Mutating an antibody against an autophagy-related protein

The target is an autophagy-related protein from fabids, possibly a single domain of it: MPERRQAEAARIREKYPDRIPVIVERAEKTDVPEIDKKKYLVPADLTVGQFVYVVRKRIKLSPEKAIFIFVKNILPPTAAMMSAIYEENKDEDGFLYMTYSGENTFGMMI

The starting antibody Fv, with each chain numbered sequentially, is: VH: EVQLLESGGGLVQPGGSLRLSCAASGFTLSEYHMAWVRQAPGKGLEWVSLLLDSESKSYYADSVKGRFTISRDNSKNTLFLQMNRLRVEDTAVYFCVRIGTVGSNAFALWGRGTLVTVSS VL: DIQMTQSPSTLSASVGDRVTMTCRASQTISNQLAWYQQKPGKAPKLLIYQASSLESGIPSRFSGSGSGTEFTLTISSLQPDDVATYYCQQYYSGSTFGLGTKVEIK

This is the structural model for those sequences.
């Protein structure tokens, strides 16, 4: 429910102003494993690359397999700060929504 | 000042090779996704290659796959496009592009371009 | 393979006119669309990203709209400096550019 998530995000930001509420989901049409935990409270100074590592560990992805994390179909560089991503891309409910995939659709050529 | 400057274009015969360089200034090249885009004389824009910031992951248009290689040298803050087995249809102005980061993956910053002419 | 169709191919208008051009994607691209301005002998310049967001430094007479498959670039009052070719680009799956709309002054 959007109102419940909005209230939850507001409480998190008030109580933990250095943390970012993130929801991560698997993209459709991908072969990487489903994630068992979708909600994260990440440090504001965490990089995208560090968060990708967290997701890799959570889905137990083999080291040789690629994973990509998107925000609103944007593939952010791994050096970008999660705080910068959040401020530009947070949902109206106060959560940052991210999607992971084994495929980089941005780099797929038609 | 933030800018991209391509060099290495010129006249080459079919089957020849060229290496294009793109010197970046005002920012660290390895922190961005980078691309090459070309434009044949009097024609539209065609994406050629993509290099992701954090990995040696590279992507190519079907028309250049197996012949072109994108790379970078972080110590020189320079992007490269190695072009082998050139064809007449590779004749174009080649642009170096820095891709957007947190707000979009649009092609935000473009170099001036360098002309490659493939002719007998 | 996402095709981008721009229309019209050429557009003539007077200074001060409201100018509209369209871009159609062969499948949904959400809002992953950009508009570029290119003048002869120059590199393309980003005008609009994410279908409707104005790039920093671009005059407010430029605006973009649409989502999914149908997109529009509007120049609210055409200026002589706006004579150029305009390209749309999808970056939803790979990247494909339209063939361009050439804007001229009568």
């Amino acid at each position: 429910m959007p109102e419940r998530r909005q209230a939850e995000a507001a409480r998190i930001r008030e109580k933990y102003p250095d943390r970012i509420p993130v929801i991560v989901e698997r993209a459709e049409k991908t072969d990487v494993p489903e994630i068992d935990k979708k909600k994260y409270l990440v440090p504001a100074d965490l990089t995208v690359g560090q968060f990708v590592y967290v997701v890799r560990k959570r889905i137990k992805l083999s080291p040789e397999k690629a994973i990509f994390i998107f925000v609103k179909n944007i593939l952010p560089p791994t050096a970008a700060m999660m705080s910068a991503i959040y401020e530009e891309n947070k949902d109206e409910d106060g959560f940052l929504y991210m999607t992971y995939s084994g495929e980089n659709t941005f780099g797929m050529m038609i | 000042e933030v800018q991209l400057l391509e060099s290495g274009g010129g006249l080459v015969q079919p089957g020849g090779s060229l290496r294009l360089s793109c010197a970046a200034s005002g920012f660290t090249l390895s922190e961005y996704h980078m691309a090459w885009v070309r434009q044949a004389p009097g024609k539209g824009l065609e994406w050629v290659s993509l290099l992701l910031d954090s990995e040696s992951k590279s992507y190519y248009a079907d028309s250049v796959k197996g012949r072109f290689t994108i790379s970078r040298d972080n110590s020189k803050n320079t992007l490269f496009l190695q072009m082998n087995r050139l064809r007449v249809e590779d004749t174009a102005v080649y642009f170096c592009v820095r891709i957007g980061t947190v707000g979009s993956n649009a092609f935000a910053l473009w170099g001036r371009g360098t002309l490659v002419t493939v002719s007998s | 393979d996402i095709q981008m169709t721009q229309s019209p191919s050429t557009l003539s208008a007077s200074v001060g006119d409201r100018v509209t051009m369209t871009c159609r994607a062969s499948q949904t691209i959400s809002n992953q669309l950009a508009w570029y301005q290119q003048k002869p002998g120059k590199a393309p310049k980003l005008l609009i990203y994410q279908a409707s967001s104005l790039e920093s430094g671009i005059p407010s007479r430029f605006s973009g709209s649409g989502s999914g498959t149908e997109f529009t670039l509007t120049i609210s009052s055409l200026q002589p400096d706006d004579v150029a070719t305009y390209y749309c680009q999808q970056y939803y799956s790979g990247s494909t550019f339209g063939l361009g709309t050439k804007v001229e002054i009568k």

Every structure and outcome here reflects how a computational model sees the interface, and none comes from an experiment.

The first mutant has glutamine in place of heavy Asp53 and leucine in place of light Thr96. It scores far below the starting design. Asp53 lies against target Pro77 and hydrogen-bonds to the backbone and side chain of target Thr78, while Thr96 makes no stable contact. The mutant cannot be placed reliably. Losing the aspartate's bonds is a plausible cause, but the mutations are not tested separately.

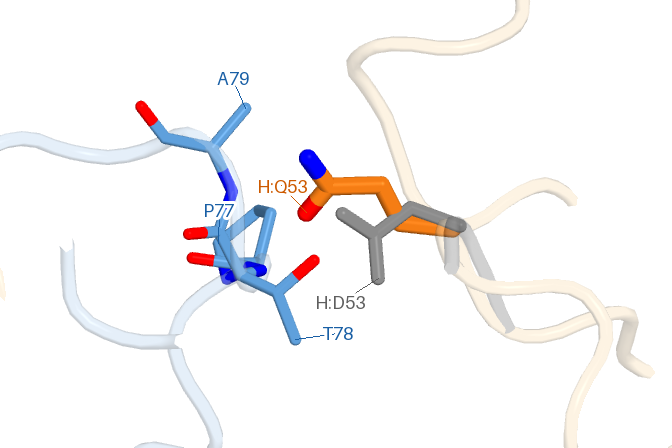
Glutamine (orange) in place of heavy Asp53 (gray), overlaid on the earlier pose, with target Pro77, Thr78 and Ala79 (blue). Each close-up shows one of several predicted models, with close polar atoms joined by dashes; some don't hold up in repeat predictions, and the text doesn't count them.

Isoleucine in place of both heavy Thr101 and light Gln90 is predicted to impair binding severely. Thr101, in CDR-H3, rests on target Pro77, whereas Gln90 has no lasting contact with the target. No dependable complex emerges, and either mutation could be responsible.

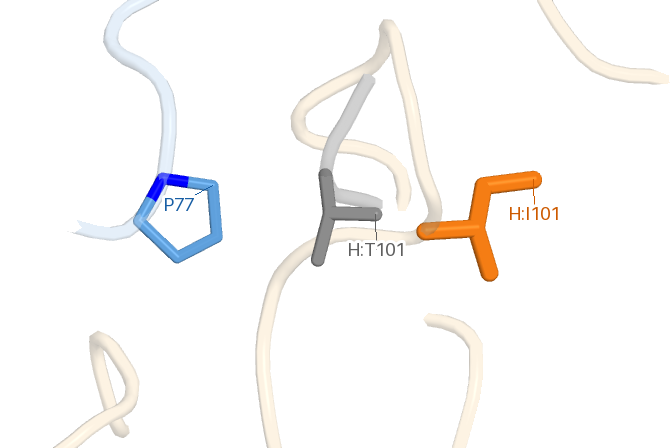
Isoleucine in place of heavy Thr101, with target Pro77.

Arginine in place of heavy Tyr59 is predicted to be strongly deleterious. This CDR-H2 tyrosine hydrogen-bonds to target Asn104 and lies against both it and Gly107. With arginine, the binding geometry is uncertain. Arginine can donate hydrogen bonds, but its flexible, charged chain probably cannot reproduce the fit of the ring.

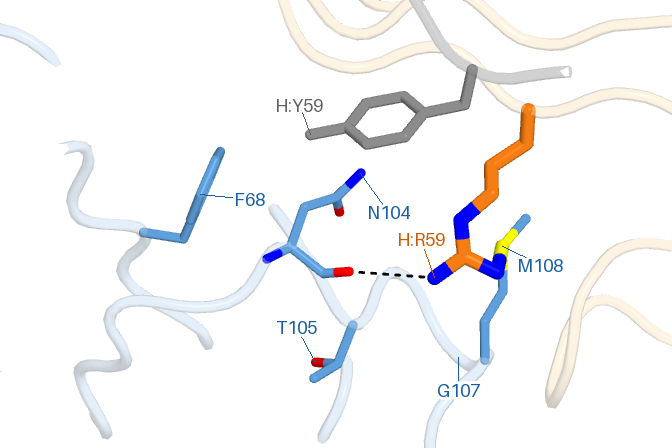
Arginine in place of heavy Tyr59, with target residues including Asn104 and Gly107.

A mutant with valine in place of heavy Leu52 and phenylalanine in place of light Tyr92 scores below the starting design. Valine keeps leucine's contacts with target Phe68 and Leu75. Tyr92 grazes target Asn73, Thr105 and Phe106, while phenylalanine grazes only Asn73. Elsewhere, heavy Glu55 gains contact with target Ala66 and Phe68, and light Gln32 loses target Asn73. The smaller side chains may let the interface shift unfavorably.

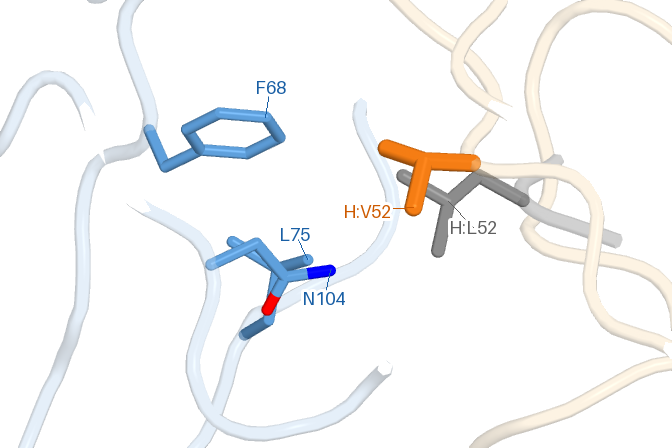
Valine in place of heavy Leu52, with target Phe68, Leu75 and Asn104.

Tyrosine in place of heavy His33 is predicted to diminish binding greatly. The CDR-H1 histidine sits against target Leu75 and hydrogen-bonds to its backbone. The mutant has no convincing placement, perhaps because the longer tyrosine cannot make that bond in the same space.

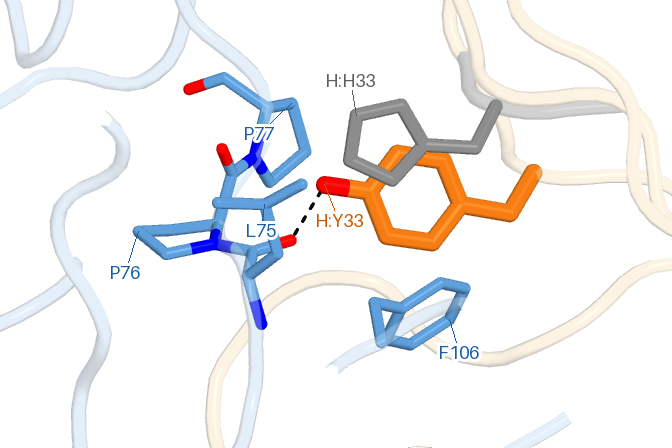
Tyrosine in place of heavy His33, with target Leu75, Pro76, Pro77 and Phe106.

With phenylalanine in place of heavy Asp53 and isoleucine in place of heavy Val102, the design scores far below the start. Val102 nestles against target Ile85 and Glu88, and its backbone hydrogen-bonds to target Asn89. The new contacts cannot be read reliably. Phenylalanine cannot supply the aspartate's side-chain hydrogen bonds, and isoleucine may crowd the target helix, so both are suspects.

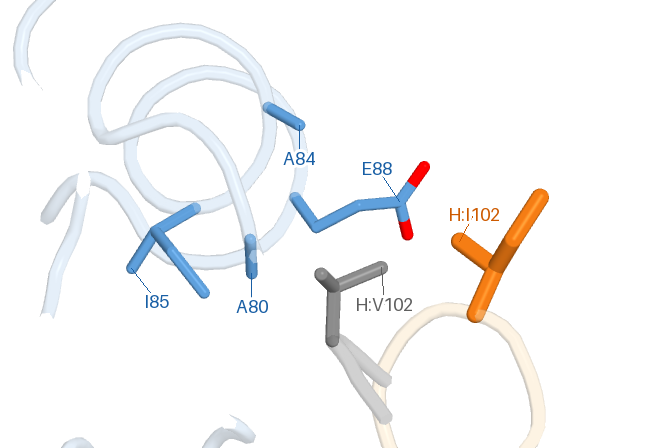
Isoleucine in place of heavy Val102, overlaid on the earlier pose, with target Ala80, Ala84, Ile85 and Glu88.

Isoleucine in place of heavy Gly103 is predicted to impair binding. Glycine only brushes target Ile74, while isoleucine settles against target Glu88. An added contact is not necessarily a gain: CDR-H3 may need glycine's backbone freedom here.

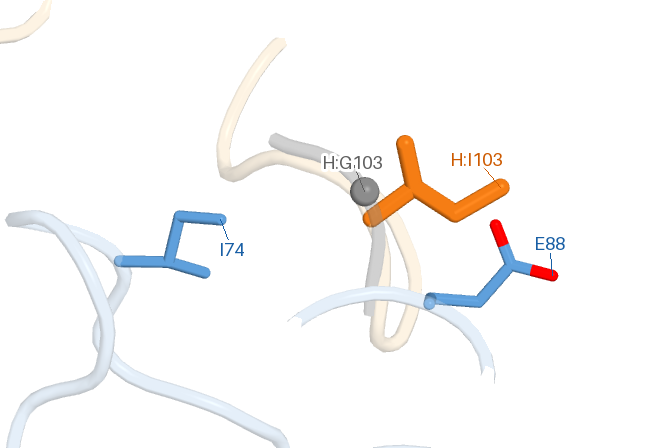
Isoleucine in place of heavy Gly103, with target Ile74 and Glu88.

Glycine in place of heavy Lys57, together with lysine in place of light Ser93, is predicted to boost binding. This mutant becomes the best design so far, and both mutations carry forward. Lys57's faint contacts with target Ala66 and Phe68 disappear. Ser93 skims target Thr105, Met108 and Ile110, while the new lysine skims only Thr105. Meanwhile, heavy Asp53 gains a hydrogen bond to the backbone of target Ala79. Glycine may help CDR-H2 settle, although neither mutation can be credited alone.

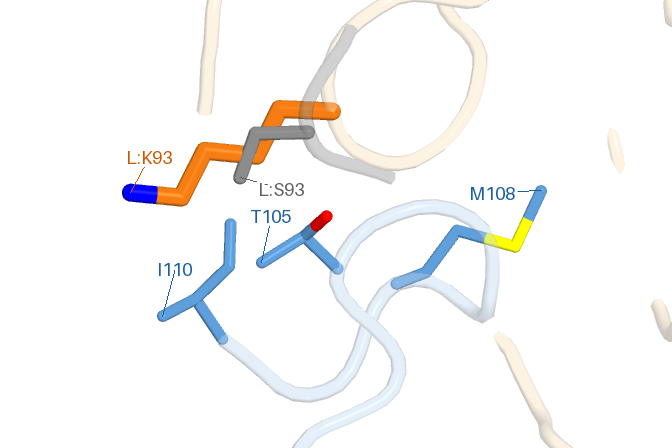
Lysine in place of light Ser93, with target Thr105, Met108 and Ile110.

Arginine in place of heavy Leu52 scores far below the best design so far. Leucine meets the hydrophobic target residues Phe68 and Leu75, and the mutant yields no trustworthy complex. Burying a long, charged side chain in this patch is probably costly.

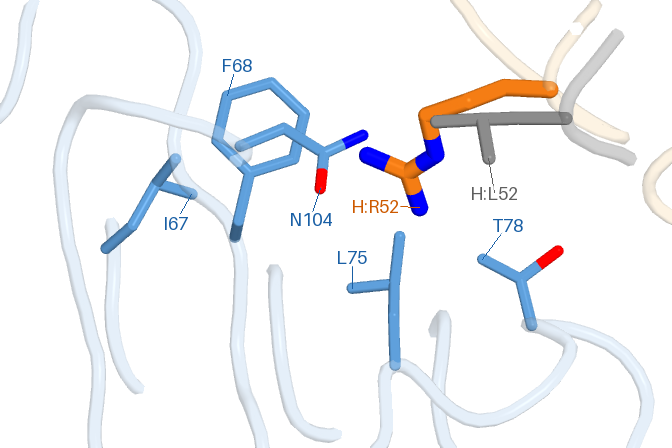
Arginine in place of heavy Leu52, with target residues including Phe68 and Leu75.

Combining tryptophan in place of heavy Tyr59 with asparagine in place of light Gly94 is predicted to be highly deleterious. Gly94 makes a main-chain hydrogen bond with the backbone of target Thr105, next to the Asn104 that Tyr59 engages. The mutant's orientation is unresolved. Tryptophan lacks the tyrosine hydroxyl, and a side chain at light position 94 may disturb the close backbone approach.

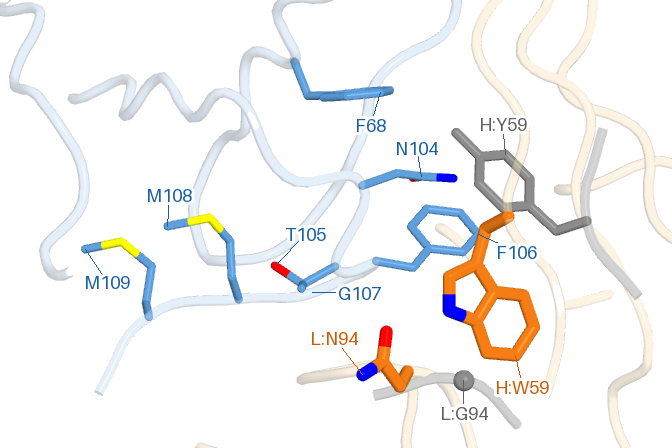
Asparagine in place of light Gly94 and tryptophan in place of heavy Tyr59, with target Phe68 and Asn104 through Met109.

Arginine in place of light Lys93 is predicted to be neutral, so lysine stays. Where lysine just reaches target Thr105, arginine lies against both Thr105 and Ile110. These fuller contacts bring no evident advantage.

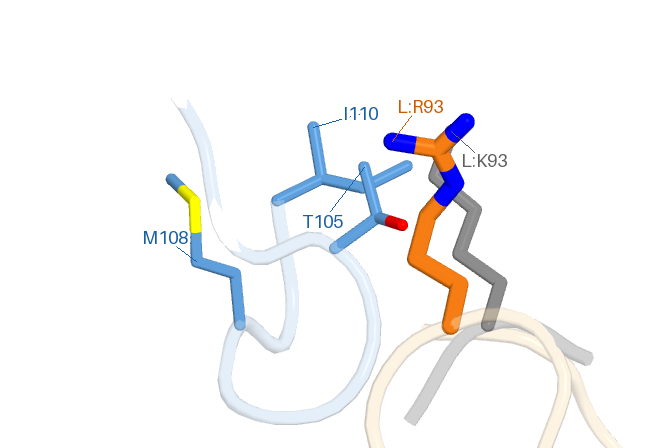
Arginine in place of light Lys93, with target Thr105, Met108 and Ile110.

Valine in place of heavy Ala108 is predicted to improve binding, and it joins the best design so far. Neither residue makes a persistent contact with the target, so contacts do not explain the gain. One possibility is that valine steadies the base of CDR-H3.

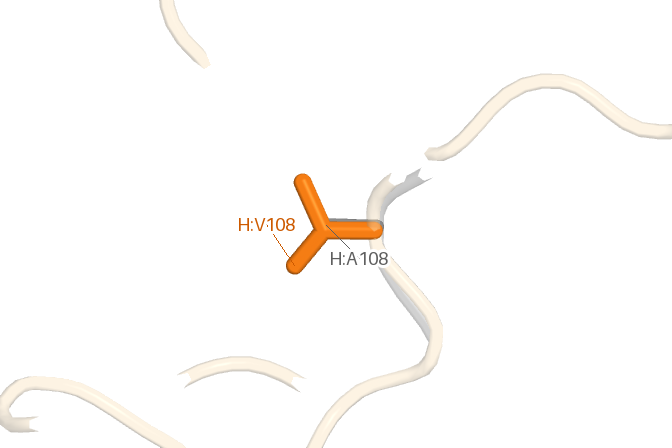
Valine in place of heavy Ala108, with no target residue near enough to draw.

Glycine in place of heavy Leu50 is predicted to diminish binding sharply. Leucine presses against target Phe106, and glycine loses that contact. Heavy Asp53 also loses its bond to target Ala79, heavy Asn105 its packing against target Leu75, and light Gln32 its contact with target Asn73. A cavity beside Phe106 may loosen the wider interface.

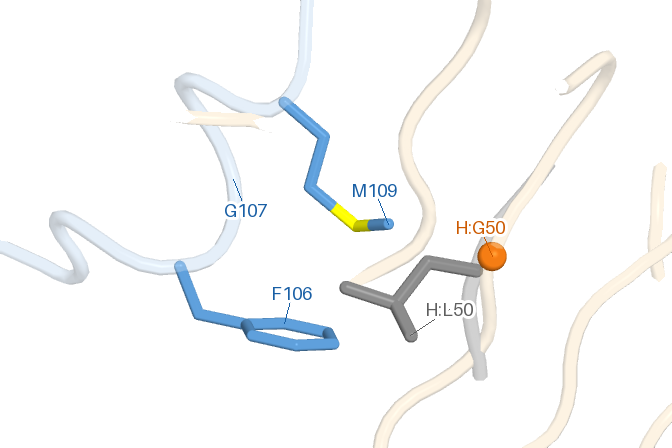
Glycine in place of heavy Leu50, with target Phe106, Gly107 and Met109.

A mutant with glycine in place of heavy Ser104 and phenylalanine in place of light Tyr92 scores far below the best design so far. Ser104 has only marginal contact with target Ile74, as Tyr92 does with target Asn73, Thr105 and Phe106, which hardly explains why the mutant finds no clear binding mode. Both mutants containing light Phe92 fare poorly, but neither isolates it.

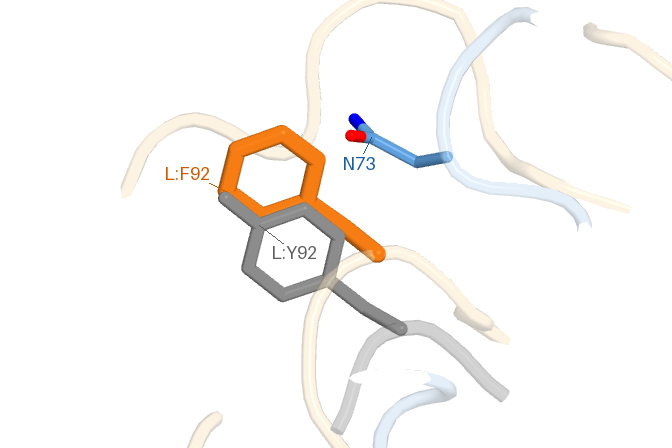
Phenylalanine in place of light Tyr92, with target Asn73.

Serine in place of heavy Glu31 is predicted to leave binding about the same, and it is not kept. Glutamate rests on target Ala79, while serine lightly touches target Pro77 and Ala79. Neither the length nor the charge of glutamate seems essential.

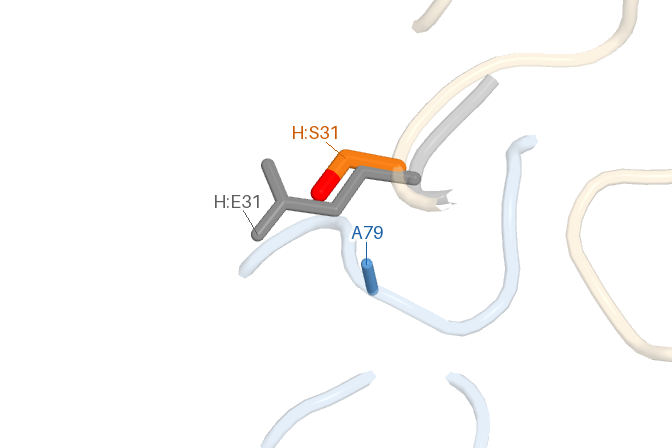
Serine in place of heavy Glu31, with target Ala79.

Glycine in place of heavy Ser56, with histidine in place of heavy Tyr59, is predicted to impair binding greatly. Ser56 merely grazes target Phe68, whereas Tyr59 engages target Asn104 and Gly107. The mutant cannot be positioned with confidence. Histidine may be too short to stand in for tyrosine, though the glycine could also contribute.

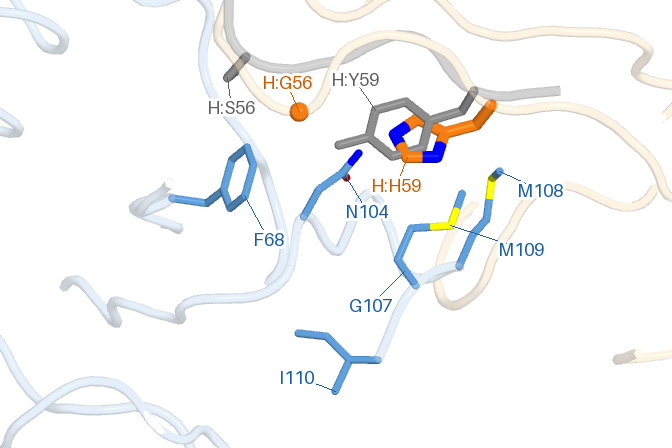
Histidine in place of heavy Tyr59 and glycine in place of heavy Ser56, with target residues including Phe68, Asn104 and Gly107.

The best design overall has glycine in place of heavy Lys57, valine in place of heavy Ala108 and lysine in place of light Ser93. It scores far above the start, and its interface is predicted with confidence.

Its sequence is: VH: EVQLLESGGGLVQPGGSLRLSCAASGFTLSEYHMAWVRQAPGKGLEWVSLLLDSESGSYYADSVKGRFTISRDNSKNTLFLQMNRLRVEDTAVYFCVRIGTVGSNAFVLWGRGTLVTVSS VL: DIQMTQSPSTLSASVGDRVTMTCRASQTISNQLAWYQQKPGKAPKLLIYQASSLESGIPSRFSGSGSGTEFTLTISSLQPDDVATYYCQQYYKGSTFGLGTKVEIK

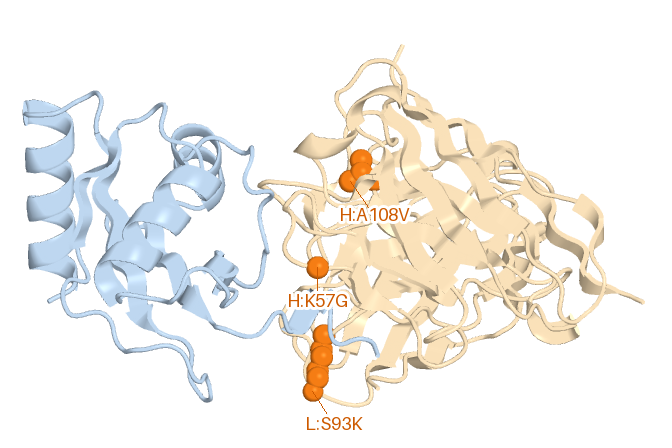
The whole final complex, with the target pale blue, the antibody pale orange and the mutated side chains as orange spheres.

For this target, the predictions favor hydrophobic cover for its loops and neighboring strand, framed by well-placed hydrogen bonds. Single mutations support leucine at heavy position 50 against target Phe106, leucine at heavy 52 near target Leu75, histidine at heavy 33 for the Leu75 backbone, and tyrosine at heavy 59 for target Asn104.

Paired mutations suggest, less directly, keeping heavy Asp53 for target Thr78 and Ala79, compact heavy Val102 against the target helix, and light Gly94 for backbone pairing with target Thr105 and Phe106. Heavy Ile99, heavy Asn105 and light Tyr91 also surround Phe106 in the model but are untested.

The predictions disfavor charge or cavities at the hydrophobic contacts, replacement of the hydrogen-bonding side chains, and bulk at heavy Gly103. They tolerate some variation at heavy 31 and light 93, and the gains they show come from positions with little or no direct contact, with the central contacts largely preserved.